A lysine at the very beginning of the target chain marked one edge of this site, offering a nanobody both a long, charged side chain and a stretch of strand backbone. Beside it lay helices and loops that mixed hydrophobic residues with aspartates. The target was a DUF5615 domain-containing protein from Sphingomonadaceae, possibly a single domain of it.

Target sequence: MKFFADHCVPESACKLLEGRGHTVIRLRDVLPTDTPDPIVAKAAQDSDAILLTHDGDFKAVAPRIPIGQRNRFRKLSKVHLAVEHVKSESRLGEAITLVEFEWVSAQKRRDRRVHVVVQPSVIKTHR

Starting nanobody: EVQLVESGGGLVQAGGSLRLSCVASGIDSDSFFAAWYRQPPGNERDWVATIIDDYTAYADSVKGRFTVSRDNAKNTLYLQMNSLEPEDTATYYCWDFNYLIWGQGTLVTVSS

This is the structural model for those sequences.
């Protein structure tokens, strides 16, 4: 899988994903840290990456796809780390197998979107 | 097969200008997320500029001097470099974030 980590995601979480053989694009390496949220979401979508973020209210250039041109566009996939920043690596480590399963399952669906919310004690999936 | 080919590098005097091109082949997408990087001699590769559709961003060291743009009809990414300084001497690479590929690079040498 390919992930796009926003600037609030700790390096340790990025390294955990890379250690499992995933690719991580770090916002801080490709865009200024004050880049507007819709542009960050667009970057993740346009690179076919899963947005990894602590911010649950990311205002994507969301799937307002022009009518009649939907075959080239995808909905934003997101993993929301709804935990304290210091818990990001550990909770992502506990959730990553579920995220991988959701990704494989999503490739069989028309929307191909993954949406996982990682909370302190529970992991939620949305479709 | 997707390939990126950079061109337009060369020797230029300080204060001069160059335009780099990165031609993409095998791309079948209207969306575009790409960047220019540079590697000065003996140093690591540094981020220069990023373009996402119409949004552009620049490293502080090149703001106001460099402009990234694209021509979708030609599948070409451009880097217009003005007011060049000796510190801009590097091999310049383009990178595509969708296909995760580099070009081979084009050398820019800025003499004082």
């Amino acid at each position: 899988m390919k992930f796009f980590a926003d600037h609030c995601v700790p390096e340790s979480a990025c390294k955990l994903l890379e250690g499992r053989g995933h690719t991580v694009i770090r916002l801080r390496d490709v865009l200024p840290t004050d880049t507007p949220d819709p542009i960050v979401a667009k970057a993740a979508q346009d690179s076919d990456a899963i947005l990894l973020t602590h911010d649950g209210d990311f205002k994507a250039v969301a799937p307002r796809i022009p009518i009649g041109q939907r075959n080239r566009f995808r909905k934003l996939s997101k993993v929301h780390l709804a935990v304290e920043h210091v818990k990001s690596e550990s909770r992502l480590g506990e959730a990553i197998t579920l995220v991988e399963f959701e990704w494989v399952s999503a490739q069989k669906r028309r929307d191909r979107r993954v949406h996982v919310v990682v909370q302190p004690s529970v992991i939620k999936t949305h479709r | 097969e997707v390939q990126l080919v950079e061109s337009g590098g060369g020797l230029v005097q300080a204060g001069g200008s160059l335009r780099l091109s990165c031609v993409a082949s095998g791309i079948d997408s209207d969306s575009f997320f790409a960047a220019w990087y540079r590697q000065p001699p003996g140093n690591e590769r540094d981020w220069v500029a990023t373009i996402i559709d119409d949004y552009t961003a620049y490293a502080d060291s090149v703001k106001g001097r460099f402009t990234v743009s694209r021509d979708n009809a030609k599948n070409t990414l451009y880097l217009q470099m003005n007011s060049l300084e000796p510190e801009d001497t590097a091999t310049y690479y383009c990178w595509d974030f969708n296909y995760l590929i580099w070009g081979q690079g084009t050398l820019v040498t800025v003499s004082s």

Numbering runs sequentially along each chain, without an antibody scheme. Every structure and every effect on binding described here came from computation, not experiment.

In the starting design, CDR3 hydrogen-bonded to that lysine, target K2. CDR1 sat by target A43, D46 and S47, while CDR2 covered the target's V30 to K42 region, with framework W47 alongside. Each mutant was built on the running best and compared with it, and all edits were to the nanobody.

The first mutant was I52F/L100I. In CDR2, I52 had packed against target L31 and A43, and in CDR3, L100 had rested on target K2 and T23. What the pair produced was much weaker predicted binding. No reliable pose emerged, so the new contacts were unknown. A phenyl ring may have been too large at 52, though the altered branching at 100 could also have mattered.

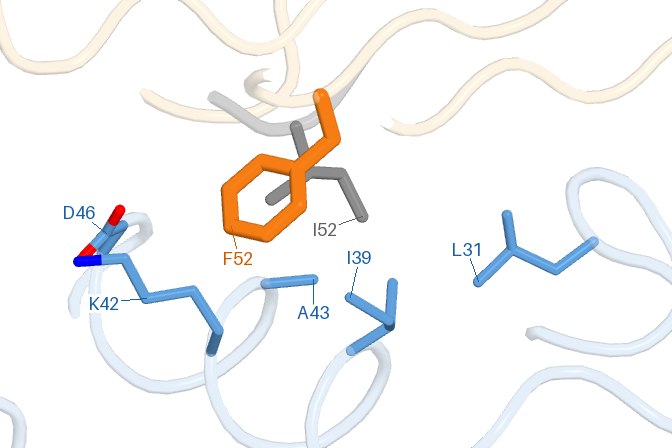
I52F near target L31, I39, K42, A43 and D46, with the old side chain gray, the new one orange and target residues blue. Here and below, any dashes link polar atoms that lie close in one sampled model; some don't hold up in repeat predictions, and the text doesn't count them.

S29D/F97W/L100V changed S29, which had no lasting contact, along with L100 and F97. The latter had hydrogen-bonded through the backbone to target K2 and packed on I25 and V30. This variant was predicted to bind worse, and could not be placed with confidence. Crowding by tryptophan or valine's shorter reach were plausible causes.

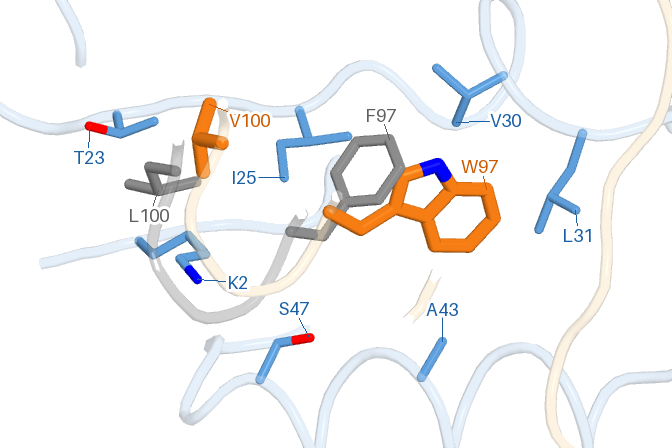
F97W and L100V near target K2, T23, I25 and V30.

F33M/I52L replaced two residues that shared target A43, with F33 of CDR1 also touching target F4 and S47. The model flagged a loss of affinity. Again the pose was uncertain. Both edits kept hydrophobic character, suggesting that shape mattered too.

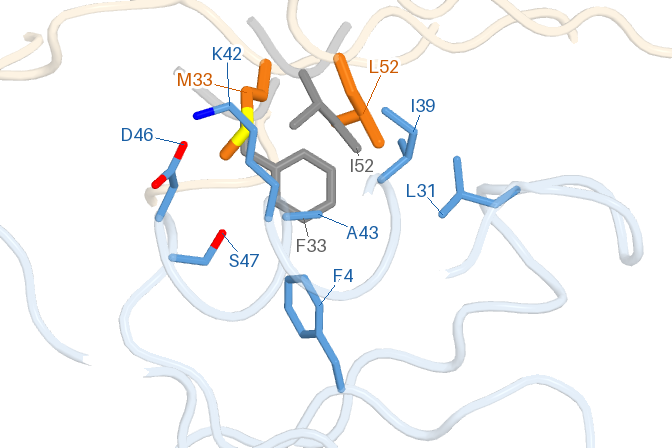
F33M and I52L near target F4, L31, A43 and S47.

F32L/I52V/N98K combined F32, which made no regular contact, I52 on target L31 and A43, and N98, which had a backbone hydrogen bond to target K2. The result was tighter predicted binding, and this became the running best. L32 made no regular contact either, while V52 packed on target I39, K42 and A43. K98 kept the backbone bond, packed on target S47 and D48, and formed a salt bridge with D48. That charge pairing was an attractive explanation, but no edit was tested alone.

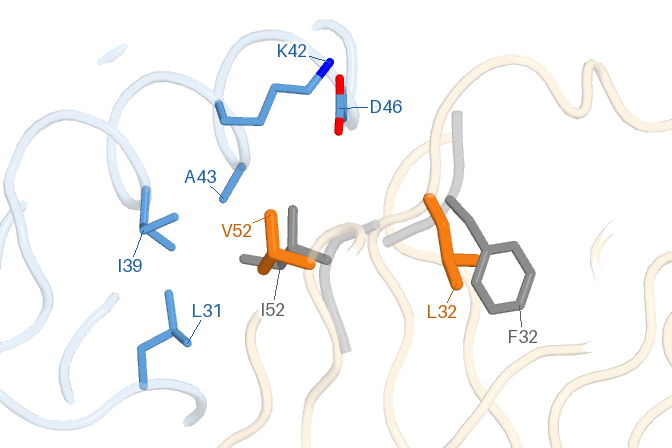
I52V and F32L near target L31, I39, K42, A43 and D46.

F33N/Y99R altered F33, now against target A43, D46 and S47, and Y99, which had no steady partner. This variant bound worse in the model. N33 hydrogen-bonded to target D46 but gave up the ring's packing. K98 picked up target D46 while losing its D48 salt bridge, and F97 lost its bond to target K2. The new polar contact apparently did not repay those losses.

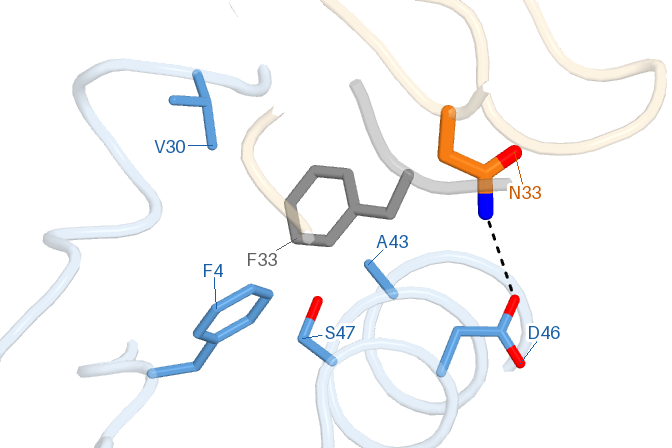
F33N near target A43, D46 and S47.

In S31N/V52I/L100F, S31 had grazed target D46, V52 had sat on target I39, K42 and A43, and L100 on target K2 and T23. The prediction pointed to reduced affinity. N31 packed on target D46, I52 returned to target L31 and A43, and F100 additionally reached target F4 and I25. However, F97 lost its bond to target K2 and K98 its packing on D48, so the larger ring may have unsettled CDR3.

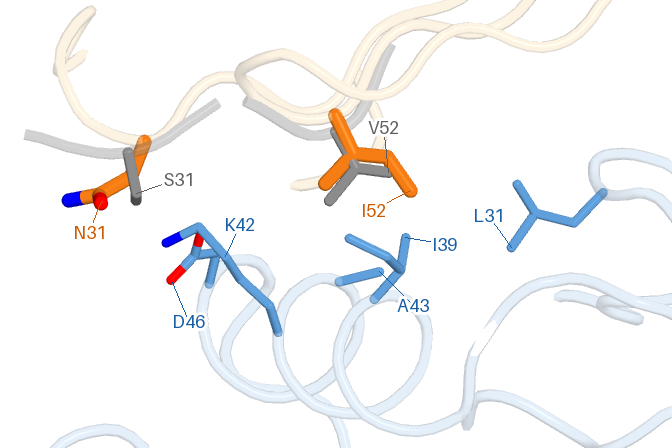
V52I and S31N near target L31, I39, K42, A43 and D46.

V52F/K98Y put aromatic rings in place of V52, on the target helix, and K98, the partner of target D48. What followed was far weaker predicted binding, with no dependable pose. Tyrosine could not have kept the salt bridge, and phenylalanine at 52 had now appeared in another heavy loss.

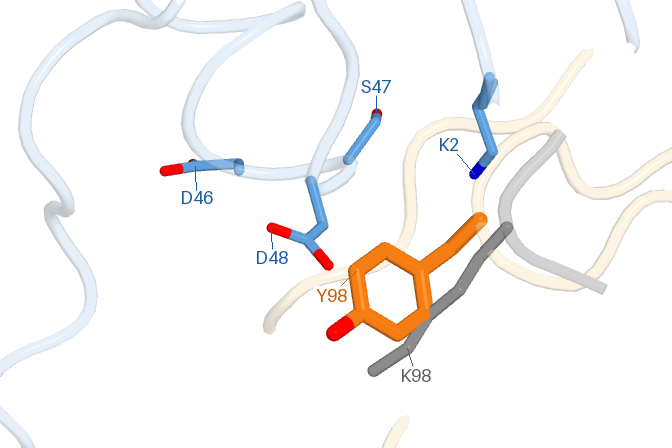
K98Y near target K2, D46, S47 and D48.

S31D/A57T changed S31, at the fringe of target D46, and A57, which lay against target P32. The variant was expected to bind less well. T57 kept the proline contact, while D31 had no steady partner. Repulsion from target D46 was a possible reason, though the contacts did not establish it.

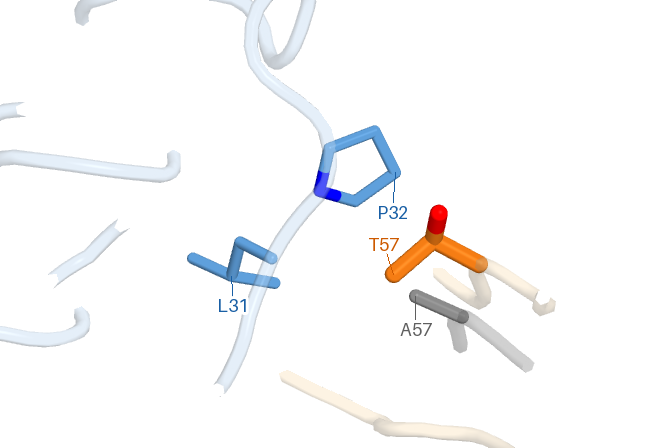
A57T near target L31 and P32.

F33Y/T50D added a hydroxyl to F33, on target A43, D46 and S47, and replaced T50, which had hydrogen-bonded to the backbone of target V30 and packed on L31. The model signalled a large affinity loss and gave no trustworthy pose. A carboxylate would probably have been costly to bury against those hydrophobic residues, although the tyrosine might have contributed.

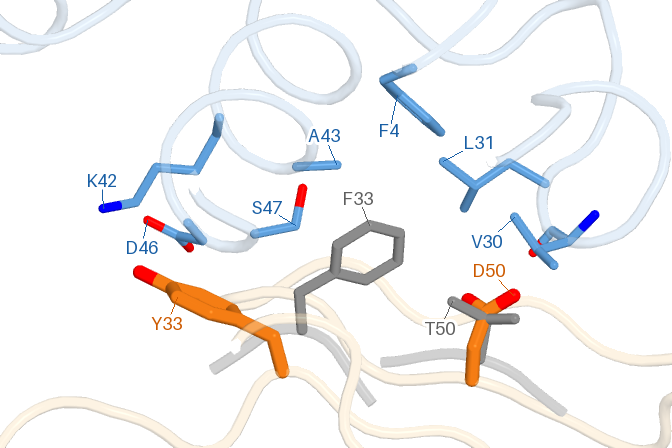
F33Y and T50D near target V30, L31, A43 and D46, with the variant laid onto the earlier design's pose.

S31T/F33V introduced β-branched residues at S31, which brushed target D46, and F33, which spanned target A43, D46 and S47. These edits produced stronger predicted binding and joined the running best. T31 had no lasting contact, and V33 packed only on target D46. V52 gained target L31, F97 traded target V30 for S47, and K98 lost its packing on target D48. A smaller residue at 33 may have let its neighbors settle differently, but the contacts did not clearly explain the gain.

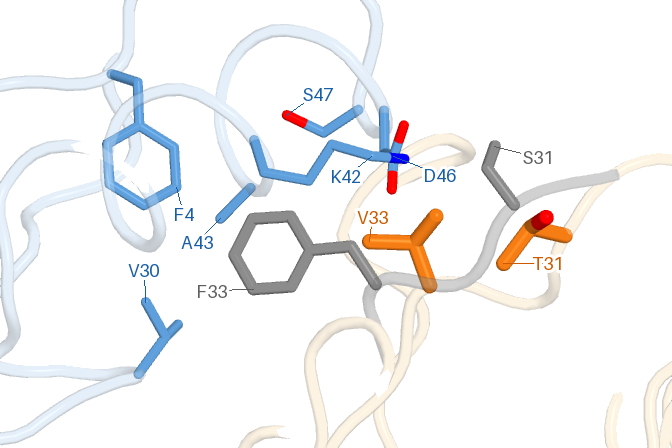
F33V and S31T near target K42, A43, D46 and S47.

V33K/F97T changed V33, on target D46, and F97, which by then lay on target F4, I25 and S47 and bonded to K2. This variant bound far worse in the model. The nanobody adopted a different pose, with K33 scarcely reaching target D46 and T97 on target A43. Removing the ring probably cost CDR3 its hydrophobic anchor, and the lysine found no salt bridge in return.

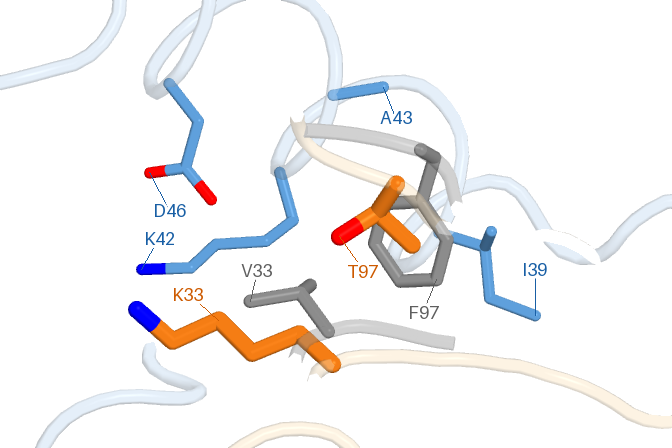
F97T and V33K near target I39, K42, A43 and D46, with the old binder laid onto the new pose.

V33I/Y55A lengthened V33, beside target D46, and truncated Y55, which had covered target T35, P36 and I39. The prediction was a steep drop in affinity, with no confident placement. Aromatic rings pack well against proline, and losing that broad surface seemed the likelier cause.

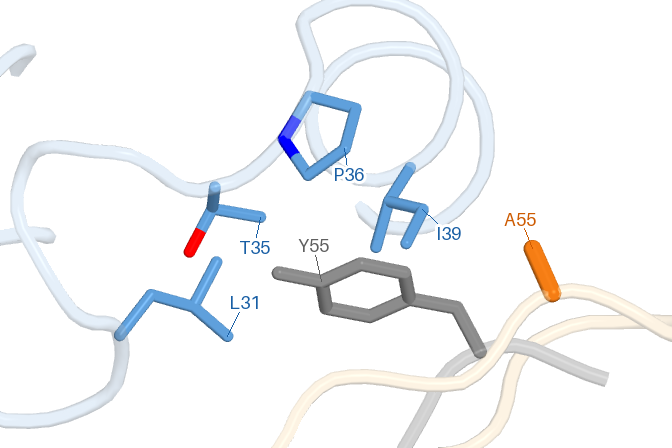
Y55A near target L31, T35, P36 and I39.

A34M/Y99R changed A34, which had no steady contact, and Y99, which only skimmed target K2. What this pair yielded was tighter predicted binding, making it the running best. Neither new residue engaged the target any further. V33 gained target A43 and F97 regained target V30, while framework Y37 and W47 lost hydrogen bonds to the target backbone and W47 left target P32. The benefit was probably indirect. Y99R had also appeared in a losing mutant, so its effect could not be separated from its companions'.

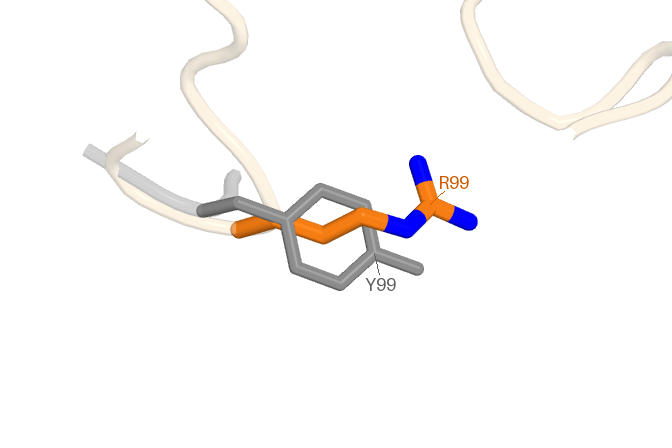
Y99R, with no target residue close enough to be drawn.

L32Y/V52W enlarged L32, now on target D46, and V52, on target I39, K42 and A43. The variant was predicted to bind far less tightly. Y32 stayed on target D46, but the pose shifted and W52 lay against target P38, K42, R72 and F73. Although CDR1 gained backbone hydrogen bonds, W47 and T50 both let go of target V30. Tryptophan was probably too bulky for valine's niche.

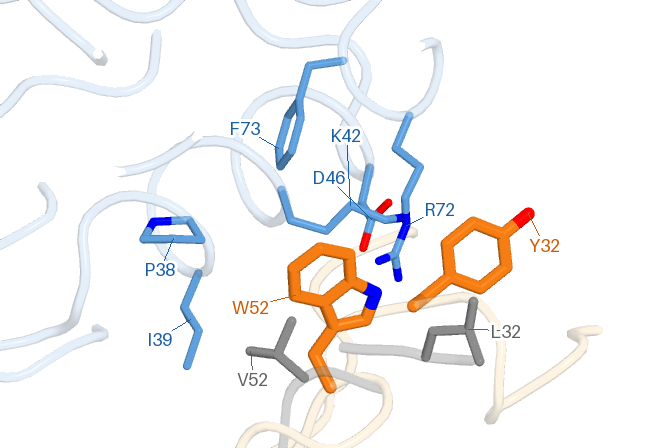
V52W and L32Y near target P38, K42, D46, R72 and F73, with the old binder laid onto the new pose.

A57M/L100M placed methionines at A57, on target P32, and L100, on target K2 and T23. The calculation flagged a large affinity loss. M57 added target L31, M100 exchanged target T23 for I25, and Y55 slipped off target T35. These modest changes did not account for so large a drop.

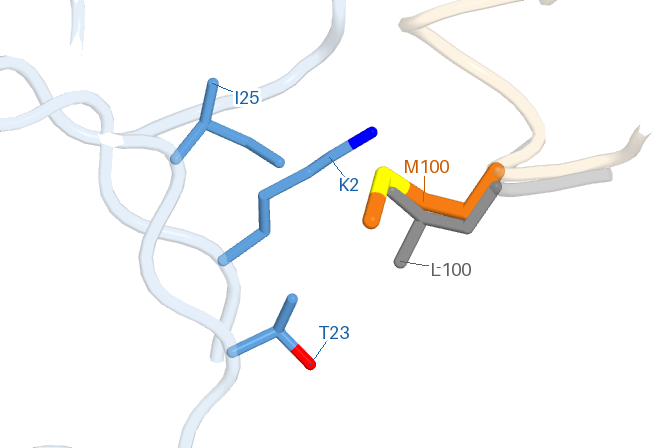
L100M near target K2, T23 and I25.

V52L/K98W replaced V52, on target I39, K42 and A43, and K98, salt-bridged to target D48. The outcome was much weaker predicted binding. L52 extended to target D46, and W98 kept the backbone bond to target K2 and packed on D46, S47 and D48, but without the salt bridge. D53 paired with target K42 yet came near the like-charged D46, while V33, T50 and Y55 each lost packing. Extra bulk seemed a poor substitute for matched charge and fit.

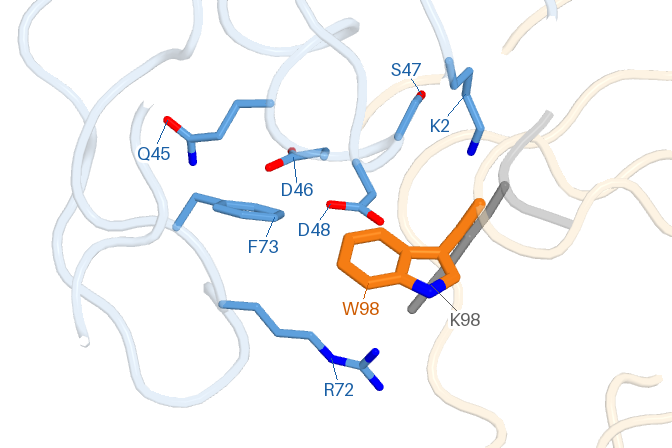
K98W near target K2, D46, S47 and D48.

The overall best carried S31T/F32L/F33V/A34M/I52V/N98K/Y99R. It was predicted to bind far better than the starting design, with a confidently modelled interface.

Final sequence: EVQLVESGGGLVQAGGSLRLSCVASGIDSDTLVMAWYRQPPGNERDWVATIVDDYTAYADSVKGRFTVSRDNAKNTLYLQMNSLEPEDTATYYCWDFKRLIWGQGTLVTVSS

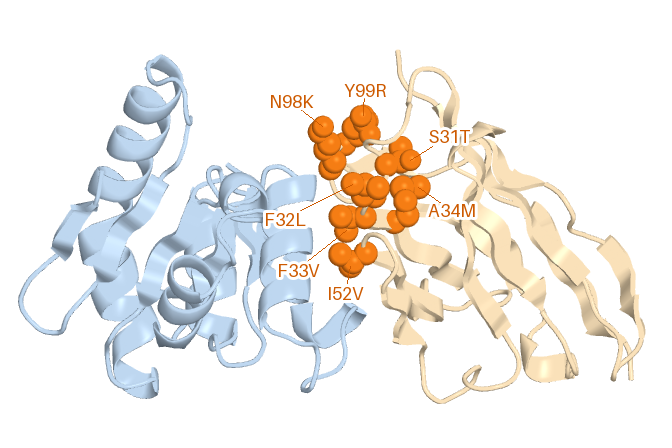
The final complex, with the target pale blue, the binder pale orange and side chains that differ from the start as orange spheres.

Because edits always came in groups, the preferences at single positions remained inferences. In CDR3, the predictions favored phenylalanine at 97 over target F4, I25 and V30, lysine at 98 opposite target D48, and leucine at 100 on target K2 and T23, with backbone hydrogen bonds from 97 and 98 to target K2. Against the target's I39 to D46 stretch they favored compact valines at 33 and 52. Along the target's V30 to I39 region they retained W47 and T50 by V30, the Y55 ring over P36, and a small A57 against P32. They disfavored mutants that put aromatic bulk at 52, added acids at 31 or 50, removed the charge at 98, or stripped the rings from 55 or 97.